Nanobody design against a putative pre-16S rRNA nuclease

The target is a putative pre-16S rRNA nuclease from Gammaproteobacteria: MSNRPVPQIKPNQTYLGFDFGTKRIGVSIGQTITFTAKPLGNVKAVEGIPNWQTLDDYVQEWQPDGFVVGMPLNMDGSVSEMSQRANKFANRLHGRFGKPSFNQDERLSTRDARDRLENDPRYEQWKKHPVDSLAAVIILEDWFNLHRQEQSD

The starting binder is a nanobody (VHH): QVQLQESGGGLVQPGGSLRLSCAASGSTLFINAMGWYRQDPGKGRELVALIDYDGFTRYAGSVKGRFTISRDNAKNTVYLEMSSLKPEDTAVYYCNAAAYDEDGDYEKFWGQGTQVTVSS

Computed backbone of the complex, before any changes:
């Protein structure tokens, strides 16, 4: 987190959010007009290496301006093996697509992600989407909330 | 396993209008995204318009403001209202759907295409 530049969020931008996993990666999409996100789908992975064709399709179809990847740090803030893999994934997104890639510290969430989703008024229309993609909504909306506040300072 | 049935193509004069429809059937998969691509002979397919289950849309720059995509989720049907048609819009138009399997894995399905010809 401290090694990445602070994001400069602009109006009318589109971002993809990611809930990284070694077998499956959840994807969300969001816009800075509303600072809201919604589920988009999953990407298969093998040992944390995504199916790049599926990611190419998402990027071609939705034309994001940047990426946000959740970072499952240990609760004391130290790097876990999963957070290292998530960081590698974030770097690969930047390298492949030439768009900025940002980390979202998942410890900054103050509530159980499941409880937040189930209490969201949008949940009834979302529950047909994959669970990992719903988790990616939380990641991206938390990132929006954090950085819209920093921008307005 | 998702079957896509297109309709609404044809011949129109420049400045005319057409409405394309595409209904998805034959599967219980959740169909998240539906849309339209078009193809000139000897060229690749290009995205025309895309709409997901939640109503999020994307248009190619060349059709923005002239075409409108909409969707009926209950019928798994997508519509493309094409207005102010130009000869450059002449192409085979393909319906596309992206569905999730039970693991949430992404798969795309294609219709057989419908011809749109804009000619005076």
């Amino acid at each position: 987190m401290s090694n990445r530049p602070v994001p400069q969020i602009k109006p009318n931008q589109t971002y993809l959010g990611f809930d990284f996993g070694t077998k499956r990666i959840g994807v969300s999409i969001g816009q800075t007009i509303t600072f809201t996100a919604k589920p988009l789908g999953n990407v298969k992975a093998v040992e944390g290496i995504p199916n790049w064709q599926t990611l190419d399709d998402y990027v071609q179809e939705w034309q994001p301006d940047g990426f946000v990847v959740g970072m499952p740090l240990n609760m004391d803030g130290s790097v876990s093996e999963m957070s290292q893999r998530a960081n590698k994934f974030a770097n690969r997104l930047h390298g492949r697509f030439g768009k900025p890639s940002f980390n979202q510290d998942e410890r900054l969430s103050t509530r159980d992600a499941r409880d937040r989703l189930e209490n969201d008024p949008r949940y009834e229309q979302w529950k047909k989407h994959p669970v990992d993609s719903l988790a990616a909504v939380i990641i991206l909306e938390d990132w929006f909330n954090l950085h819209r506040q920093e921008q307005s300072d | 396993q998702v079957q896509l049935q297109e309709s609404g193509g044809g011949l129109v004069q420049p400045g005319g209008s057409l409405r394309l429809s595409c209904a998805a059937s034959g599967s219980t998969l959740f169909i998240n995204a539906m849309g339209w691509y078009r193809q000139d002979p000897g060229k690749g397919r290009e995205l025309v318009a895309l709409i997901d289950y939640d109503g999020f849309t994307r248009y190619a720059g060349s059709v923005k403001g002239r075409f409108t995509i909409s969707r009926d989720n209950a019928k798994n049907t997508v519509y493309l209202e094409m207005s102010s048609l130009k000869p450059e819009d002449t192409a085979v138009y393909y319906c596309n759907a992206a569905a999730y399997d039970e693991d949430g894995d992404y798969e795309k399905f294609w219709g057989q295409g419908t011809q749109v010809t804009v000619s005076s």

The target site includes a strand stretch from Lys38 to Lys44, a helix bearing acidic Asp57 and Glu61 beside aromatic Tyr58 and Trp62, and a patch around Trp126 and His129. Numbering is sequential along each chain and follows no antibody scheme. Every structure and outcome here is computed rather than measured.

What does Gly104Asp, in the binder's CDR3 loop, do to the starting design? The modelled interface improves, and this variant becomes the current lead. The starting design has no dependable placement on the target, whereas Asp104 now grazes target Arg24, Asn42 and Pro130. Attraction to the arginine or a stiffer loop may help, though such light contacts explain little.

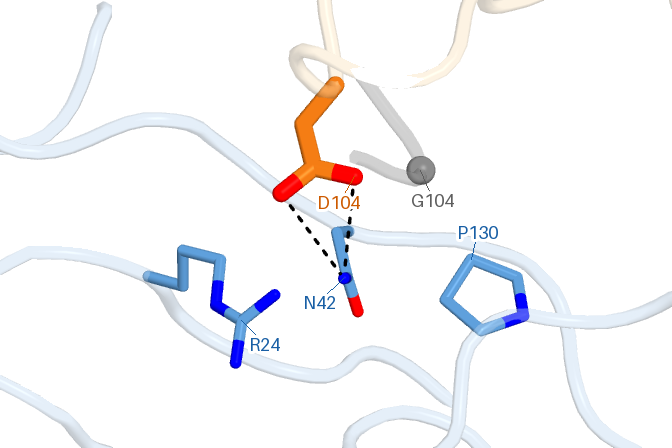
Gly104Asp is shown with the old residue in gray, the new in orange, and target Arg24, Asn42 and Pro130 in blue. Only one of the repeated predictions is pictured each time, with dashes for its possible hydrogen bonds; the discussion ignores those that don't recur across predictions.

How does Asp52Tyr in CDR2 fare? It is strongly disfavored by the calculation. Binder Asp52 rests against target Trp62, but with tyrosine the nanobody cannot be placed reliably. The ring may need more room than this spot offers.

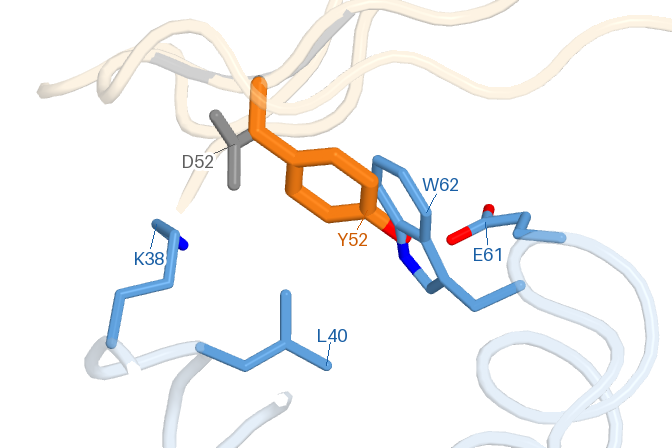
Asp52Tyr is overlaid on the earlier pose beside target Lys38, Leu40, Glu61 and Trp62.

What follows from pairing Phe30Leu in CDR1 with Arg58Leu in CDR2? The modelled interface deteriorates sharply. In the current lead, Phe30 touches target Lys128 and His129, while Arg58 hydrogen-bonds to the backbone of target Glu61 and lies against Trp62 and Gln63. A leucine side chain cannot make that bond, but either change could account for the variant's uncertain pose.

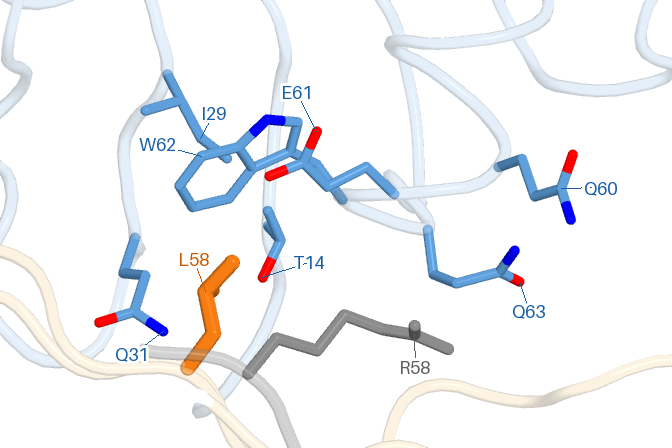
Arg58Leu appears with target residues including Glu61, Trp62 and Gln63.

What about Phe30Tyr alone? It is predicted to diminish binding. The binder's ring gains only a hydroxyl, yet its fit against target Lys128 and His129 gives way to an ill-defined pose. A polar tip may be awkward to accommodate there.

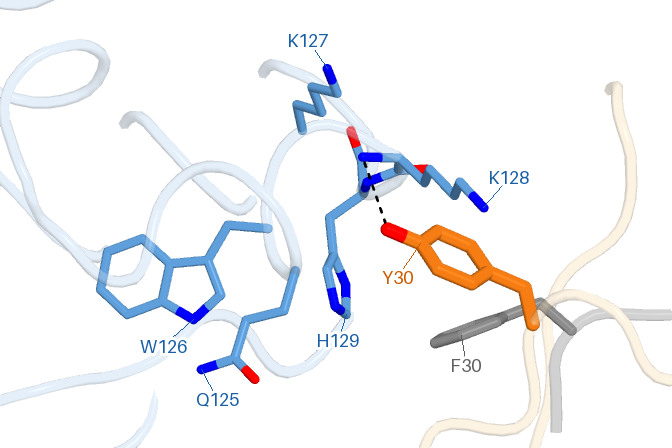
Phe30Tyr is shown beside target Gln125 through His129.

How does Asp52Gln compare with the current lead? The calculation disfavors it heavily. No convincing arrangement replaces the one that holds binder Asp52 against target Trp62. Glutamine removes the charge and lengthens the side chain, and the extra length may be the difficulty.

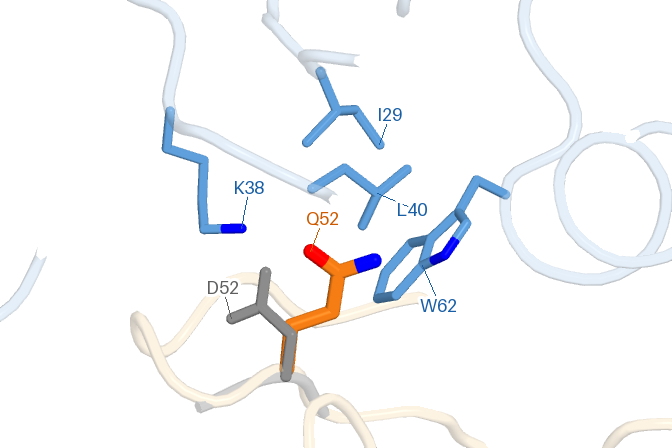
Asp52Gln is laid onto the earlier pose near target Ile29, Lys38, Leu40 and Trp62.

What is the effect of Asp52Phe? The modelled interface deteriorates greatly. Although a ring could in principle stack on target Trp62, the binder finds no clear position. As with tyrosine, crowding is a plausible cause.

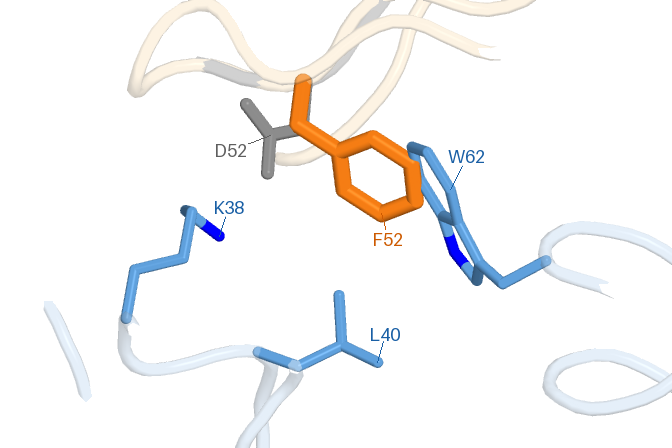
Asp52Phe is superimposed on the earlier pose with target Lys38, Leu40 and Trp62.

What happens when CDR3 takes both Tyr100Phe and Lys108Asn? The pair is predicted to diminish binding severely. Binder Tyr100 hydrogen-bonds to the backbone of target Leu40 and touches Gly41, while binder Lys108 lies against target Asp57 and forms a salt bridge with Glu61. The variant lacks both the hydroxyl and the positive charge, and either loss might unsettle the pose.

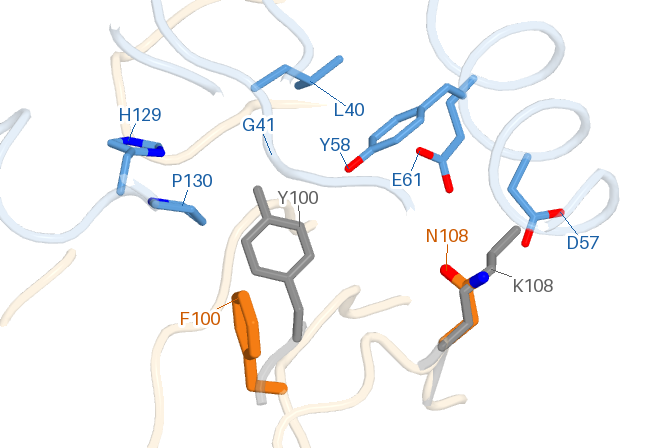
Tyr100Phe and Lys108Asn are overlaid on the earlier pose near target Leu40, Gly41, Asp57 and Glu61.

How do Ala98Arg and Asp104Asn, also in CDR3, perform together? They are strongly disfavored by the calculation. Binder Ala98 has no lasting target contact and Asp104 only brushes target Arg24, Asn42 and Pro130, so the contacts do not explain why the placement becomes unreliable.

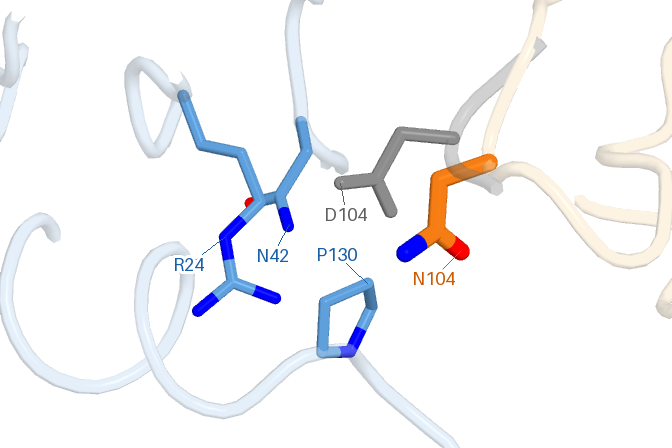
Asp104Asn is laid onto the earlier pose beside target Arg24, Asn42 and Pro130.

What comes of Asp54Phe in CDR2 with Tyr106Asp in CDR3? The modelled interface deteriorates markedly, leaving no trustworthy pose. In the current lead, Asp54 touches target Lys38 and hydrogen-bonds to Gln125 and His129. Binder Tyr106 covers target Thr54, Asp57 and Tyr58 and hydrogen-bonds to Glu61. That acidic helix might repel an aspartate, but this variant cannot separate the two changes.

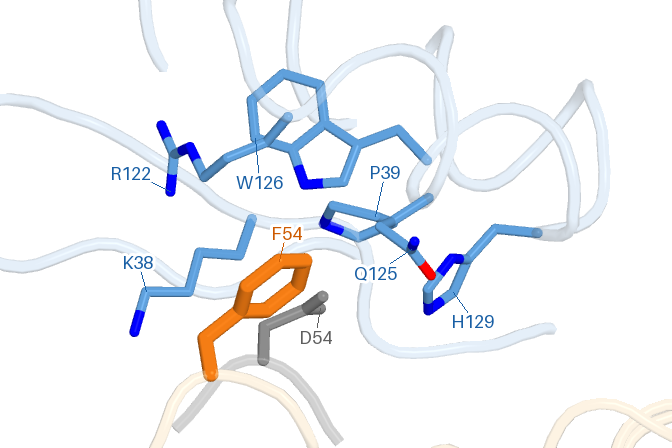
Asp54Phe appears with target residues including Lys38, Gln125, Trp126 and His129.

Where does Arg58His with Lys108Trp leave the design? Predicted binding is greatly diminished, and the binder's position becomes uncertain. Histidine may fall short of the target Glu61 backbone that arginine reaches, and tryptophan cannot reproduce lysine's salt bridge to the same residue. Either could be responsible.

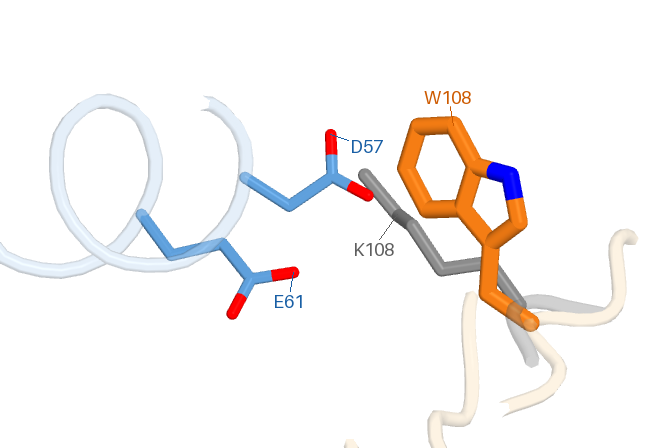
Lys108Trp is superimposed on the earlier pose with target Asp57 and Glu61.

How does Arg58Lys fare alongside Tyr100Glu? The calculation disfavors the pair by a wide margin and yields no settled pose. Lysine keeps the charge but lacks arginine's flat, branched tip for lying against target Trp62 and Gln63. Glutamate cannot donate the hydrogen bond that tyrosine can offer the target Leu40 backbone. Their separate costs are unknown.

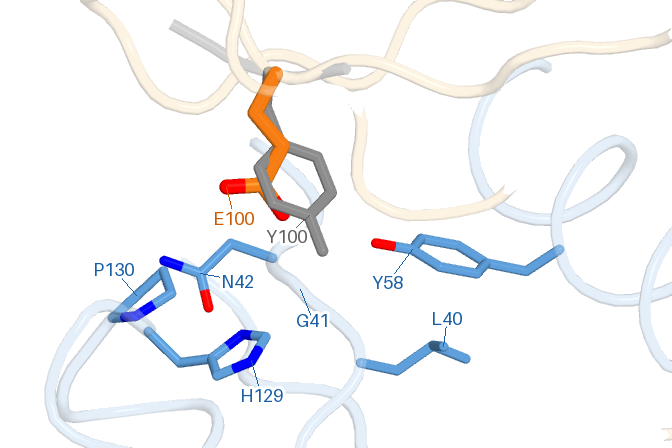
Tyr100Glu is shown with target residues including Leu40, Gly41, Asn42 and Tyr58.

What does Asp52Asn do? It is predicted to boost binding greatly, and it joins Gly104Asp in the current lead. Binder Asn52 keeps the contact with target Trp62 and adds a hydrogen bond to the backbone of Pro39. Asparagine supplies a donor at about aspartate's size, which may explain why it fits where glutamine and the rings do not.

Elsewhere, binder Asp104 and Lys108 gain salt bridges to target Arg24 and Asp57, respectively. Binder Arg58 adds a hydrogen bond to the target Gln60 backbone, while binder Phe30 loses touch with target Lys128.

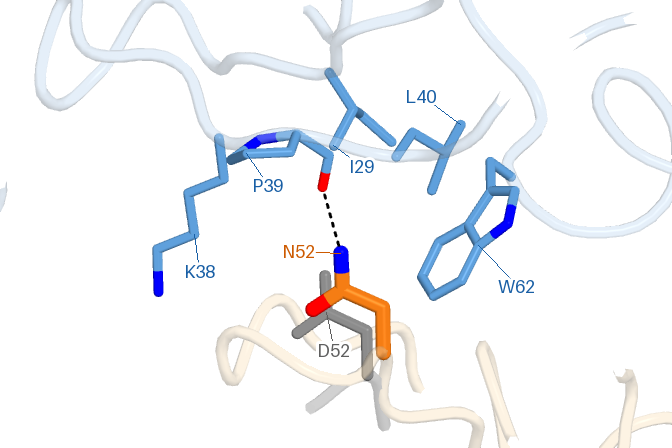
Asp52Asn appears among target Ile29, Lys38, Pro39, Leu40 and Trp62.

What results from combining Asp54Phe with Tyr100Ser? The modelled interface improves, and both changes enter the current lead. Binder Phe54 retains the packing and backbone hydrogen bond with target Lys38, and trades a hydrogen bond to His129 for packing against Pro39, Trp126 and His129. Binder Ser100 makes no persistent contact, giving up tyrosine's packing on target Gly41 and Asn42 and its hydrogen bonds to Tyr58 and the Asn42 backbone.

Meanwhile, binder Asp104 gains a hydrogen bond to target Asn42 and settles against it and Lys44, and binder Asn32 loses a hydrogen bond to the target Leu40 backbone. The new aromatic packing plausibly outweighs the losses, but neither change is tested alone.

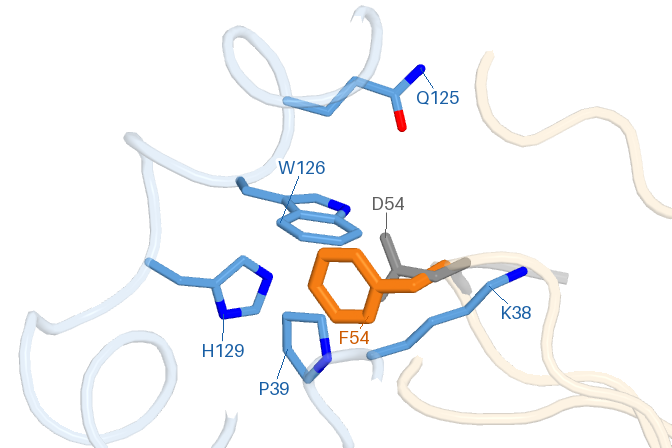
Asp54Phe is shown among target Lys38, Pro39, Gln125, Trp126 and His129.

How does the current lead respond to Tyr106Ser? Its modelled interface deteriorates severely. Binder Tyr106 spans target Thr54, Asp57, Tyr58 and Glu61 and hydrogen-bonds to Glu61. Serine is probably too small to cover that surface, and the pose becomes doubtful. This suggests that losing the ring also hurts the earlier variant containing Tyr106Asp.

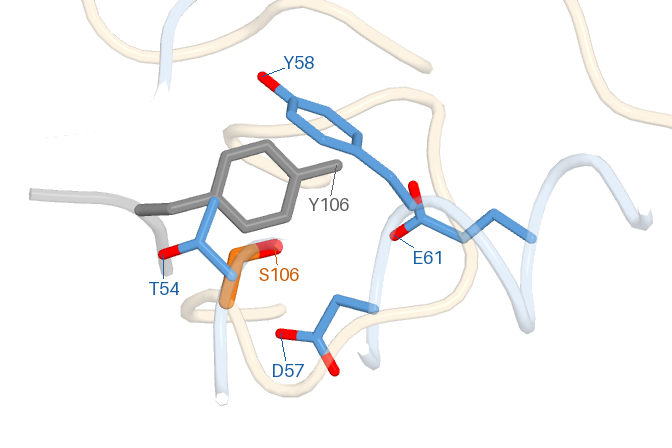
Tyr106Ser is overlaid on the earlier pose beside target Thr54, Asp57, Tyr58 and Glu61.

What is the outcome of Phe56Asn in CDR2? It is predicted to diminish binding sharply. Binder Phe56 nestles among target Thr14, Ile29, Gly30, Gln31 and Trp62, whereas the variant has no dependable placement. A small polar amide probably cannot fill this partly hydrophobic patch.

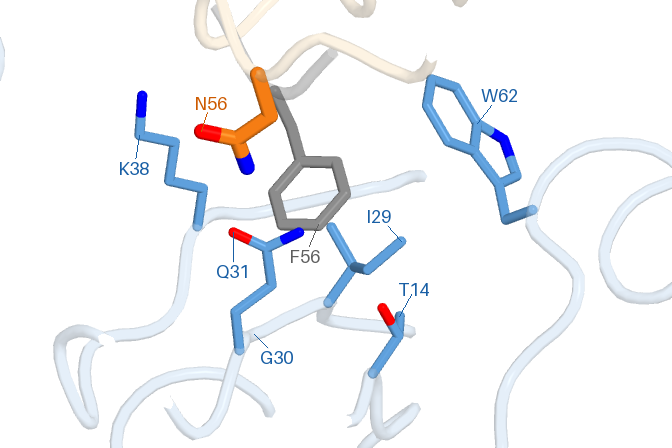
Phe56Asn is laid onto the earlier pose near target Thr14, Ile29, Gly30, Gln31 and Trp62.

The best design, strongly favored over the start and confidently placed by the calculation, carries Asp52Asn, Asp54Phe, Tyr100Ser and Gly104Asp: QVQLQESGGGLVQPGGSLRLSCAASGSTLFINAMGWYRQDPGKGRELVALINYFGFTRYAGSVKGRFTISRDNAKNTVYLEMSSLKPEDTAVYYCNAAASDEDDDYEKFWGQGTQVTVSS

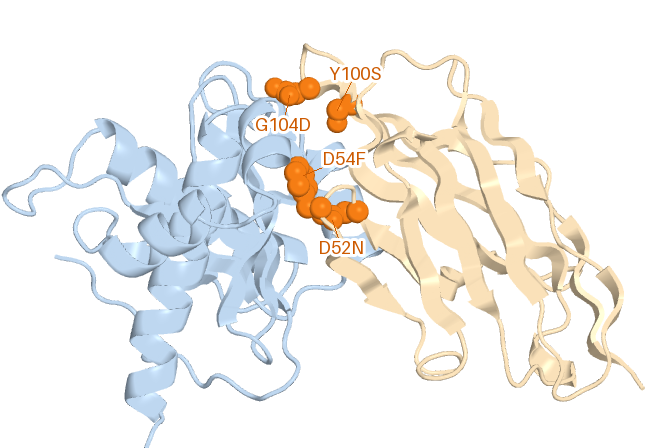
The whole final complex shows the target in pale blue and the binder in pale orange, with side chains that differ from the start as orange spheres.

Against this target, the predictions favor an interface carried by CDR2 and CDR3. Single changes support a compact hydrogen-bond donor, Asn52, facing the target Pro39 backbone, aromatic Phe56 beside target Ile29 and Trp62, Tyr106 along the target helix, and acidic Asp104 near target Arg24. Paired changes give less direct support for Phe54 against target Trp126 and His129, Arg58 at the target Glu61 backbone, and Lys108 opposite target Asp57 and Glu61. Binder Asp105 forms a modelled salt bridge with target Lys44 but is untested, and binder Tyr100 can give way to serine when Phe54 is present. The predictions argue against longer or aromatic side chains at binder position 52, small polar ones at 56 or 106, and an added hydroxyl on Phe30.